Client: The target is the bacterial 1,6-anhydro-N-acetylmuramyl-L-alanine amidase AmpD: MINSHRLESAKQISSPNFNKRPNQAISLIVIHNISLPPGKFNNNHIEDFFTNQLDTNQHPYFKTIKDLKVSTHLLIKRNGMIIQFVPFNQRAWHAGESNYKGKHNCNDFSIGIELQGDDNTPYESVQYEVLNKVVDLLKSHYPINAIKGHSDISPIRKTDPGPYFKWNKLHAIT

The starting minibinder is: MSIGDLSLAEALRKIAEELSPEMLKGKALVEKNARKFAKKYNKPYEEVLEFLEYLSELNPPQFMYPKRRILGIII

Computed backbone of the complex, before any changes:
Amino acid sequence: MINSHRLESAKQISSPNFNKRPNQAISLIVIHNISLPPGKFNNNHIEDFFTNQLDTNQHPYFKTIKDLKVSTHLLIKRNGMIIQFVPFNQRAWHAGESNYKGKHNCNDFSIGIELQGDDNTPYESVQYEVLNKVVDLLKSHYPINAIKGHSDISPIRKTDPGPYFKWNKLHAIT
Amino acid sequence: MSIGDLSLAEALRKIAEELSPEMLKGKALVEKNARKFAKKYNKPYEEVLEFLEYLSELNPPQFMYPKRRILGIII
Repeated sequence: MINSHRLESAKQISSPNFNKRPNQAISLIVIHNISLPPGKFNNNHIEDFFTNQLDTNQHPYFKTIKDLKVSTHLLIKRNGMIIQFVPFNQRAWHAGESNYKGKHNCNDFSIGIELQGDDNTPYESVQYEVLNKVVDLLKSHYPINAIKGHSDISPIRKTDPGPYFKWNKLHAIT
Repeated sequence: MSIGDLSLAEALRKIAEELSPEMLKGKALVEKNARKFAKKYNKPYEEVLEFLEYLSELNPPQFMYPKRRILGIII
């Protein structure tokens, strides 16, 4: 269930990295991947990063991203745990320079879903199971008419969710 | 002007874009390139060295640092 633009089944960790959407229509879901450090999953660094709490002394890679203020709406971890950082009616900072069917600034009208993973590791079956349930619920609550990868809206710049993401396992796409 | 005006984060991202796997093959090359890049970007040798040592341990090298891409989040 969604209550006040929050997923009830998700752990709530509020990110400061959001602003107001310019319009209230939410028409797009964007699928991403993320791991911190790259390729490592058994930690809480993603939560720290999205809340501006990442300790850059924990890993040399983190020094390259210290200056970034970014977020997502949902994170689906390897074990299927869901964390929500931003209410769905607010603009999370997940897409960057982007274009969908001539509409720029995809953060303005999209929900970002991060799958904990990378471009070189298959996603877990429980991640697909949870993603399908979440997508079905979002489509029942918001006028979502497309689900795309970050690489679809930023094709030169981004590769995620990458070649291991099996789009045919996402039932809403048919 | 100036390369020296970059933040440490910006400099390390630029360094990752300039590296090839061959430049990181062996401790001596890692140290040599760390000195070169630390001088080029006016950054502490130890910070650059630690970063290059991390990159040298990655396998395969394409995981080192995806250019313009921060872990599925935008730059």

Consultant: All structures and binding effects here are computed estimates, untested by experiment.

Client: The first round makes binder edits K67A and R69E. K67 has no steady contact, while R69 forms a salt bridge with target D119. Any binding benefit?

Consultant: No predicted benefit or harm, so the starting design remains the incumbent. The binder shifts, and E69 only grazes target Y61. The bridge appears dispensable.

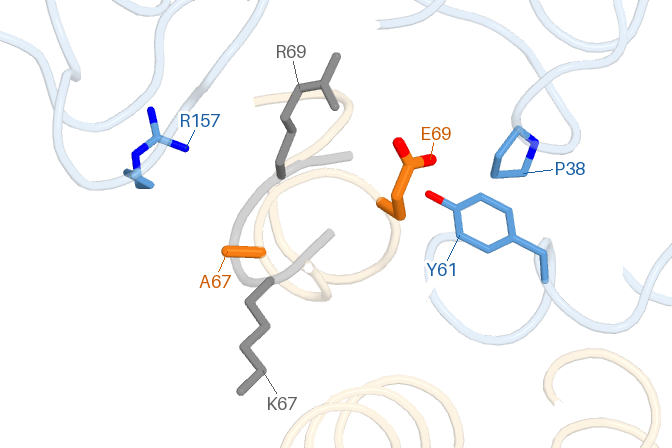
R69E and K67A near target P38, Y61 and R157, with the old binder overlaid on the new pose (old side chains gray, new orange, target blue). Throughout, dashed lines are the polar contacts of just the one model drawn; the description keeps to bonds found in a majority of the models.

Client: Binder L12 rests against target K63 and T64, and I70 grazes target Y61. Which way does binding move with L12G and I70H?

Consultant: Sharply downward, in the prediction. No reliable pose emerges, so contacts cannot explain it. Glycine may cost both packing and helix stability, but neither edit is isolated.

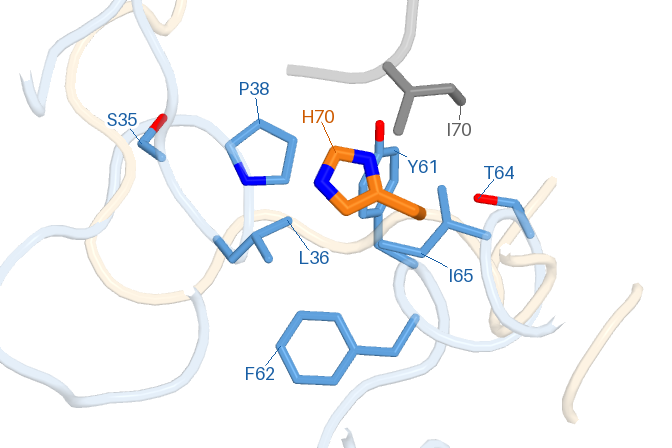
I70H overlaid on the earlier pose, near target P38, Y61 and T64.

Client: Tell me whether P61K with R69K binds better or worse. Binder P61 lacks a steady contact, and R69 pairs with target D119.

Consultant: Far better, as modelled, and this becomes the incumbent. The binder shifts: K61 meets target N120, K69 hydrogen-bonds to target N33, and Y65 gains target N33, P38 and D118. This wider grip on the loops plausibly outweighs contacts lost elsewhere, though neither edit earns sole credit.

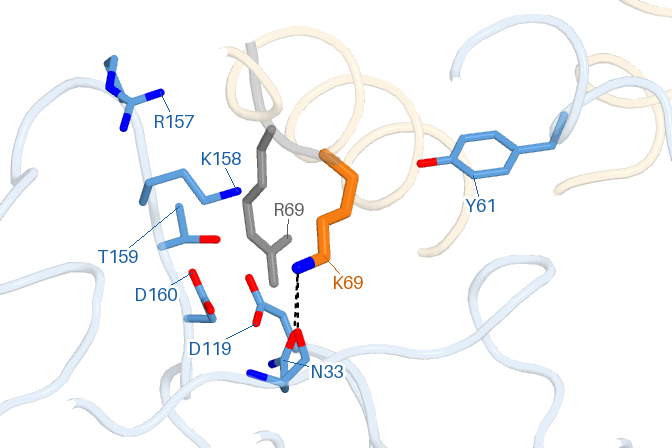
R69K near target N33, D119 and K158.

Client: Binder F51 lies against target T64. Any benefit from F51V?

Consultant: None predicted, and no harm; the incumbent stays. V51 contacts target P60 instead, suggesting a smaller hydrophobic side chain suffices.

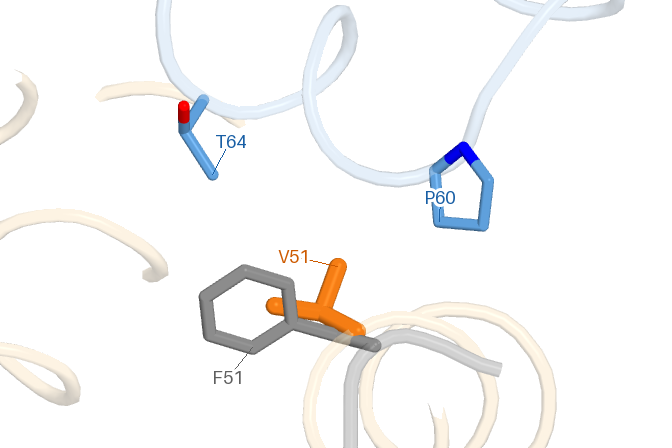
F51V beside target P60 and T64.

Client: Binder Y65 hydrogen-bonds to target N33 and touches target P38, D118 and D119. Which direction does Y65K take binding?

Consultant: Predicted binding falls steeply. Lysine finds no steady partner, and binder K61 and P66 lose contacts too. The loops seem to suit a broad ring better than a flexible positive chain, despite their acidic residues.

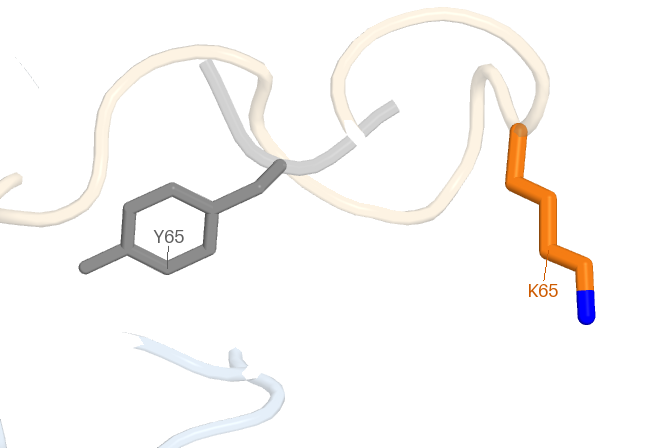
Y65K, with the old binder overlaid on the new pose.

Client: Binder A9 touches target T64, and Y54 lies against target H59, P60 and Y61. Is A9G with Y54F better or worse?

Consultant: Far worse, by prediction. F54 keeps those partners, while G9 only skims target K63 and T64. Glycine may loosen the first helix, but the missing tyrosine hydroxyl could also matter.

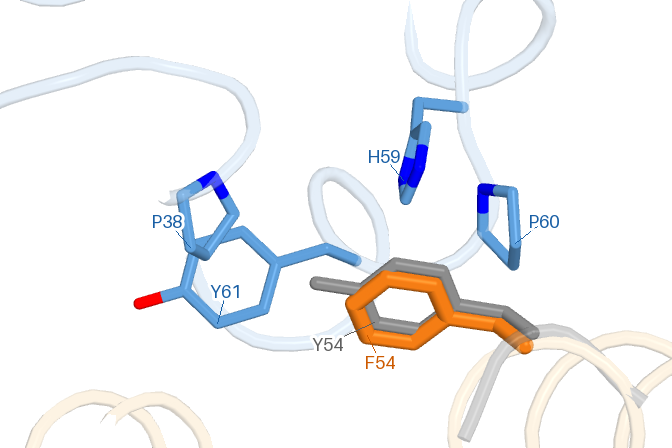
Y54F near target H59, P60 and Y61.

Client: Binder P66 sits against target P38. Does P66A bring any benefit?

Consultant: Yes, a large predicted benefit, making this the incumbent. A66 only brushes target P38 and Y61. Binder F51 gains target P60, while Y65 and K69 lose their hydrogen bonds to target N33. The contacts hardly explain the gain; perhaps alanine suits the fourth helix better, having the backbone NH that proline lacks.

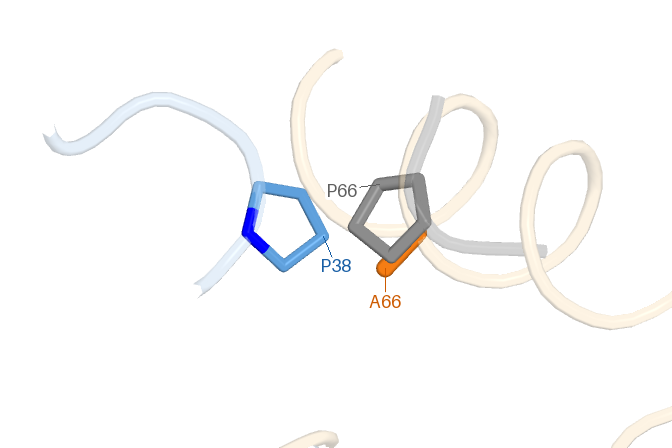
P66A beside target P38.

Client: Binder I70 now leans on target Y61. Which way does I70L move binding?

Consultant: No change is predicted, so I70 stays. Leucine keeps that contact and adds target T64; either hydrophobic shape seems to fit.

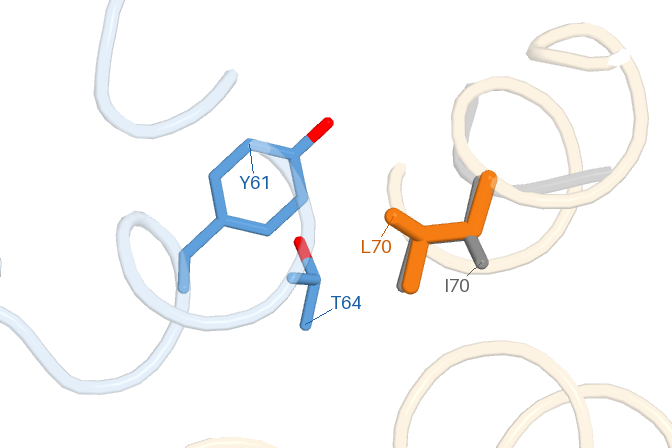
I70L beside target Y61 and T64.

Client: Binder E50 forms a salt bridge with target K63. Better or worse with E50N?

Consultant: Neither; modelled binding is about equal, and E50 stays. N50 loses the bridge and just brushes target P60. Binder E47 still pairs with that lysine, which may be enough.

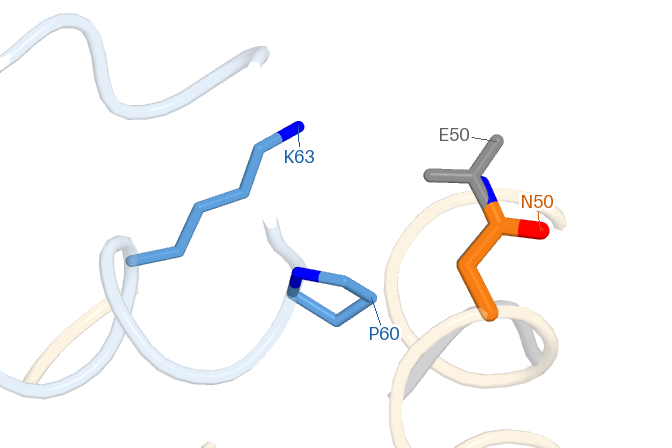
E50N near target P60 and K63.

Client: Binder F51 contacts target P60 and T64, and terminal I75 contacts target R157. Any benefit from F51N with I75K?

Consultant: None. The pair is a major predicted liability, with no dependable pose to interpret. Asparagine may spoil hydrophobic packing, or lysine may repel target R157.

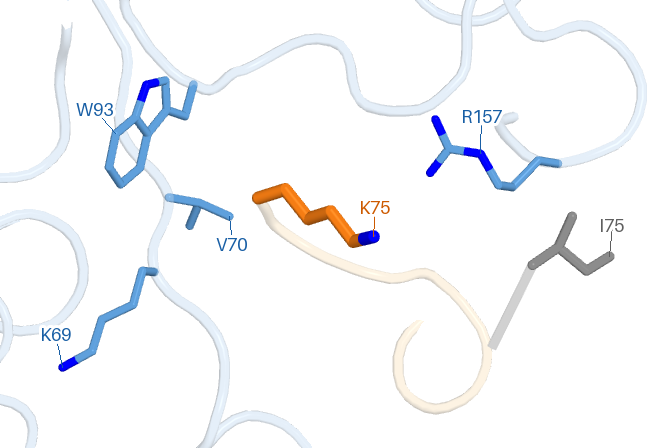
I75K overlaid on the earlier pose, near target W93 and R157.

Client: Binder R13 touches target T64, hydrogen-bonds to its backbone and pairs with target D67. Binder E47 packs and pairs with target K63. Where do R13K and E47A send binding?

Consultant: Far downward, as computed. K13 keeps only the packing, A47 has no steady contact, and binder E50 also loses its bridge. Removing so many polar links from the target's helix and adjoining loop probably explains it, though each edit's share is unknown.

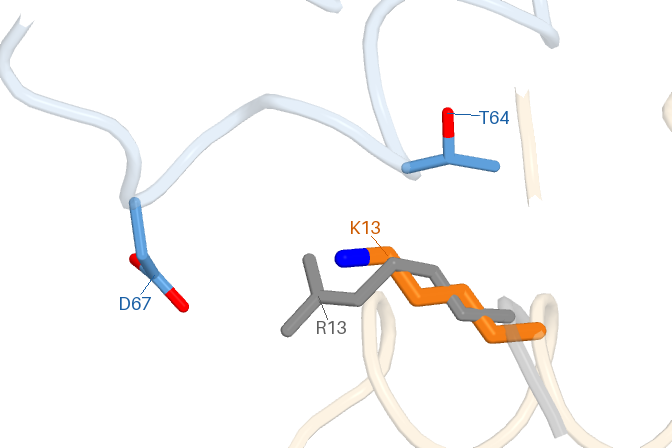
R13K beside target T64 and D67.

Client: Binder R68 rests on target T159. Does R68K leave binding better or worse?

Consultant: About equal in the prediction, so R68 stays. Lysine makes the same contact, suggesting either long side chain serves.

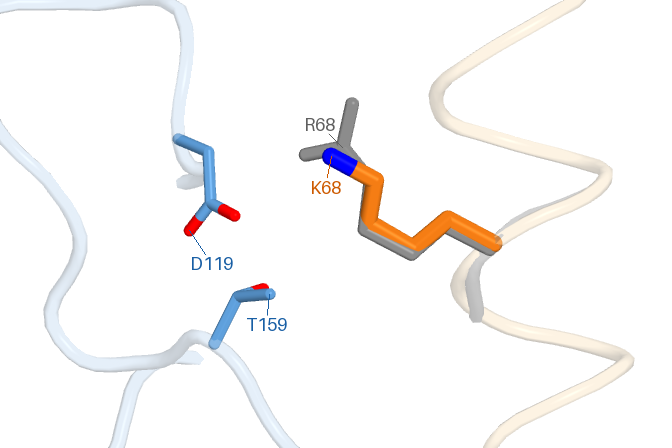
R68K near target D119 and T159.

Client: Binder E47 packs and pairs with target K63, and K61 touches target N120. Any gain from E47Y with K61L?

Consultant: No gain or loss is expected; the incumbent holds. Both replacements keep their packing, although target K63 loses its bridges to binder positions 47 and 50. Packing may matter more than charge there.

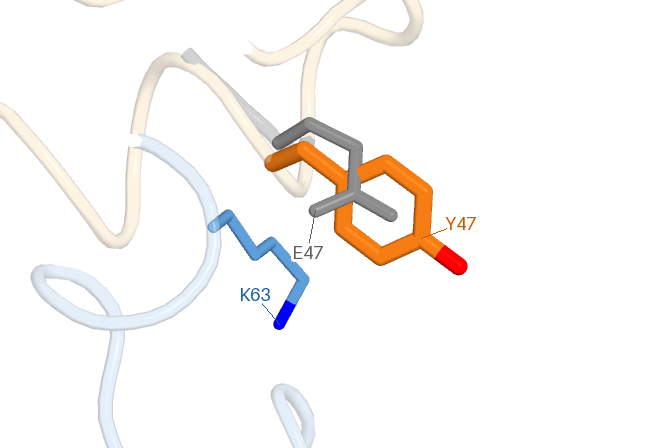
E47Y beside target K63.

Client: Binder A9 sits against target T64. In which direction does A9S shift binding?

Consultant: Neither, as modelled, so A9 stays. Serine keeps that contact, touches target D67 and hydrogen-bonds to the backbone of target K63. The cost of taking its hydroxyl out of water may cancel the gain.

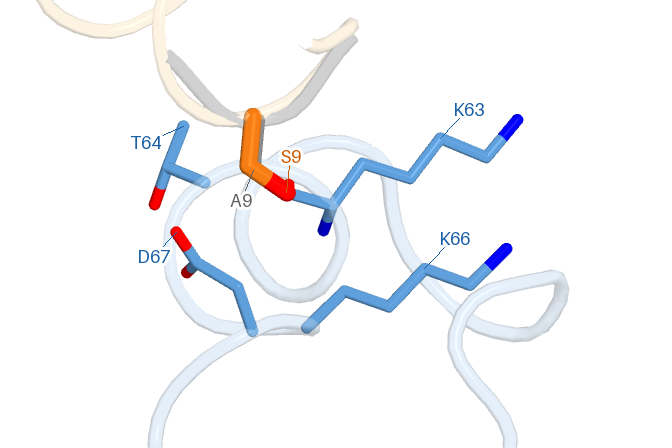
A9S near target K63, T64 and D67.

Client: Binder K61 touches target N120, and I75 touches target R157. Is K61F with I75Y better or worse?

Consultant: Predicted binding is about level, and neither is kept. F61 has no steady partner, and Y75 merely skims target E97 and R157, so both original contacts look dispensable.

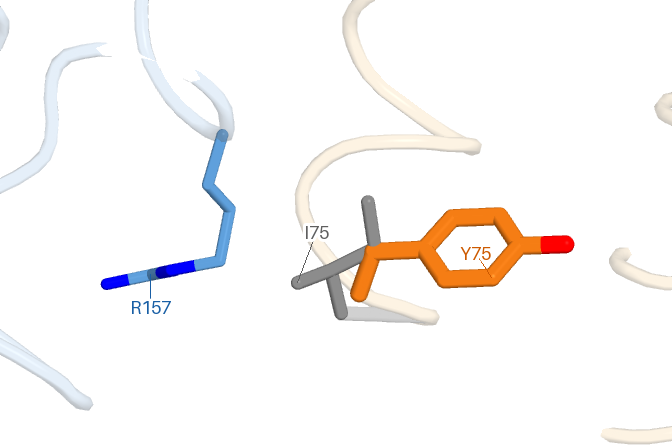
I75Y beside target R157.

Client: Binder L8 grazes target K63, and K69 sits near the similarly charged target K158. Any benefit from L8A with K69R?

Consultant: No predicted benefit, no harm; the incumbent stands. A8 loses contact, while R69 hydrogen-bonds to target N33 but remains near target K158. Losing the salt bridges to target K63 may offset the new bonds.

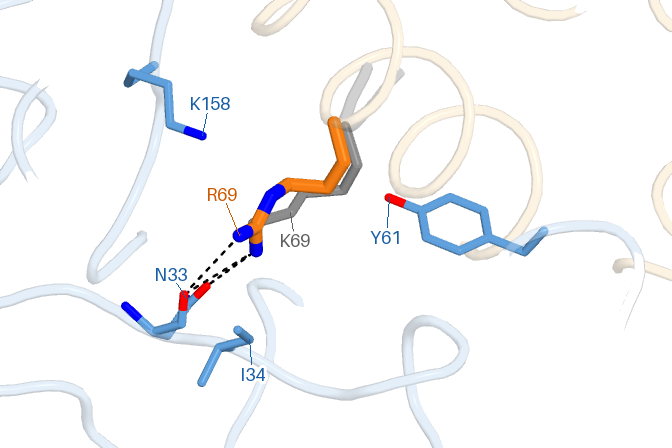
K69R near target N33 and K158.

Client: Binder Y54 lies against target H59, P60 and Y61, and G72 makes a backbone hydrogen bond to target R157. Which way does binding go with Y54L and G72I?

Consultant: Steeply downward, by prediction. L54 touches target P60 and K63, losing the aromatic partners, and I72 loses the hydrogen bond. Either the missing ring or added bulk at position 72 could be responsible.

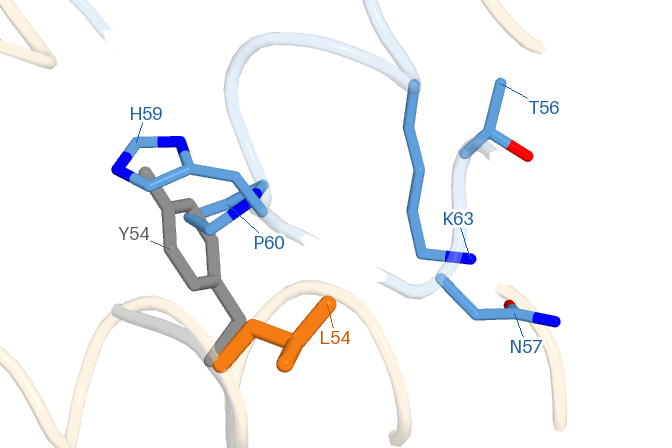
Y54L near target H59, P60 and K63, with the old binder overlaid on the new pose.

Client: Which design is best overall?

Consultant: The one carrying P61K, P66A and R69K, predicted with a confident interface to bind far better than the start: MSIGDLSLAEALRKIAEELSPEMLKGKALVEKNARKFAKKYNKPYEEVLEFLEYLSELNPKQFMYAKRKILGIII

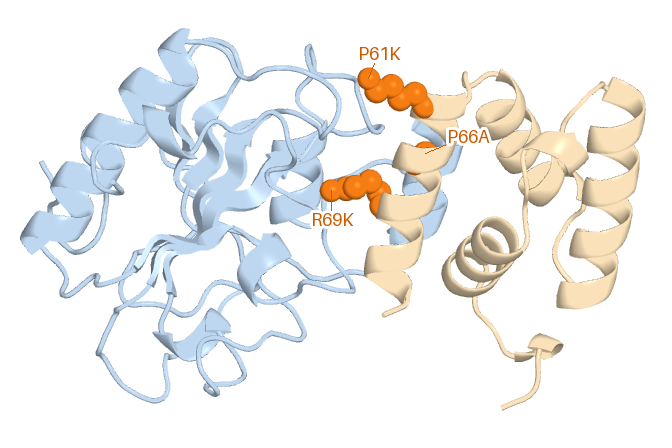
The final complex, with the target pale blue, the binder pale orange and the changed side chains as orange spheres.

Client: What does this target want from a binder?

Consultant: The predictions favor covering two areas. Along target H59 to D67, they favor hydrophobic side chains at binder positions 12, 51 and 70, tyrosine at 54, alanine or serine at 9, arginine at 13, and enough length at 47 to reach target K63. Across the target's loops, they favor binder Y65 against target P38, D118 and D119, alanine over proline at binder 66, and binder G72 beside target R157.

The clearest evidence concerns binder positions 65 and 66, each edited alone. Extra hydrogen bonds do not reliably improve predicted binding, and several salt bridges appear expendable. The predictions argue against lysine at binder 65 and, less certainly because the edits come in pairs, against glycine in the first helix, trimming R13 and E47 together, asparagine at 51, leucine at 54, histidine at 70, bulk at 72 and lysine at 75.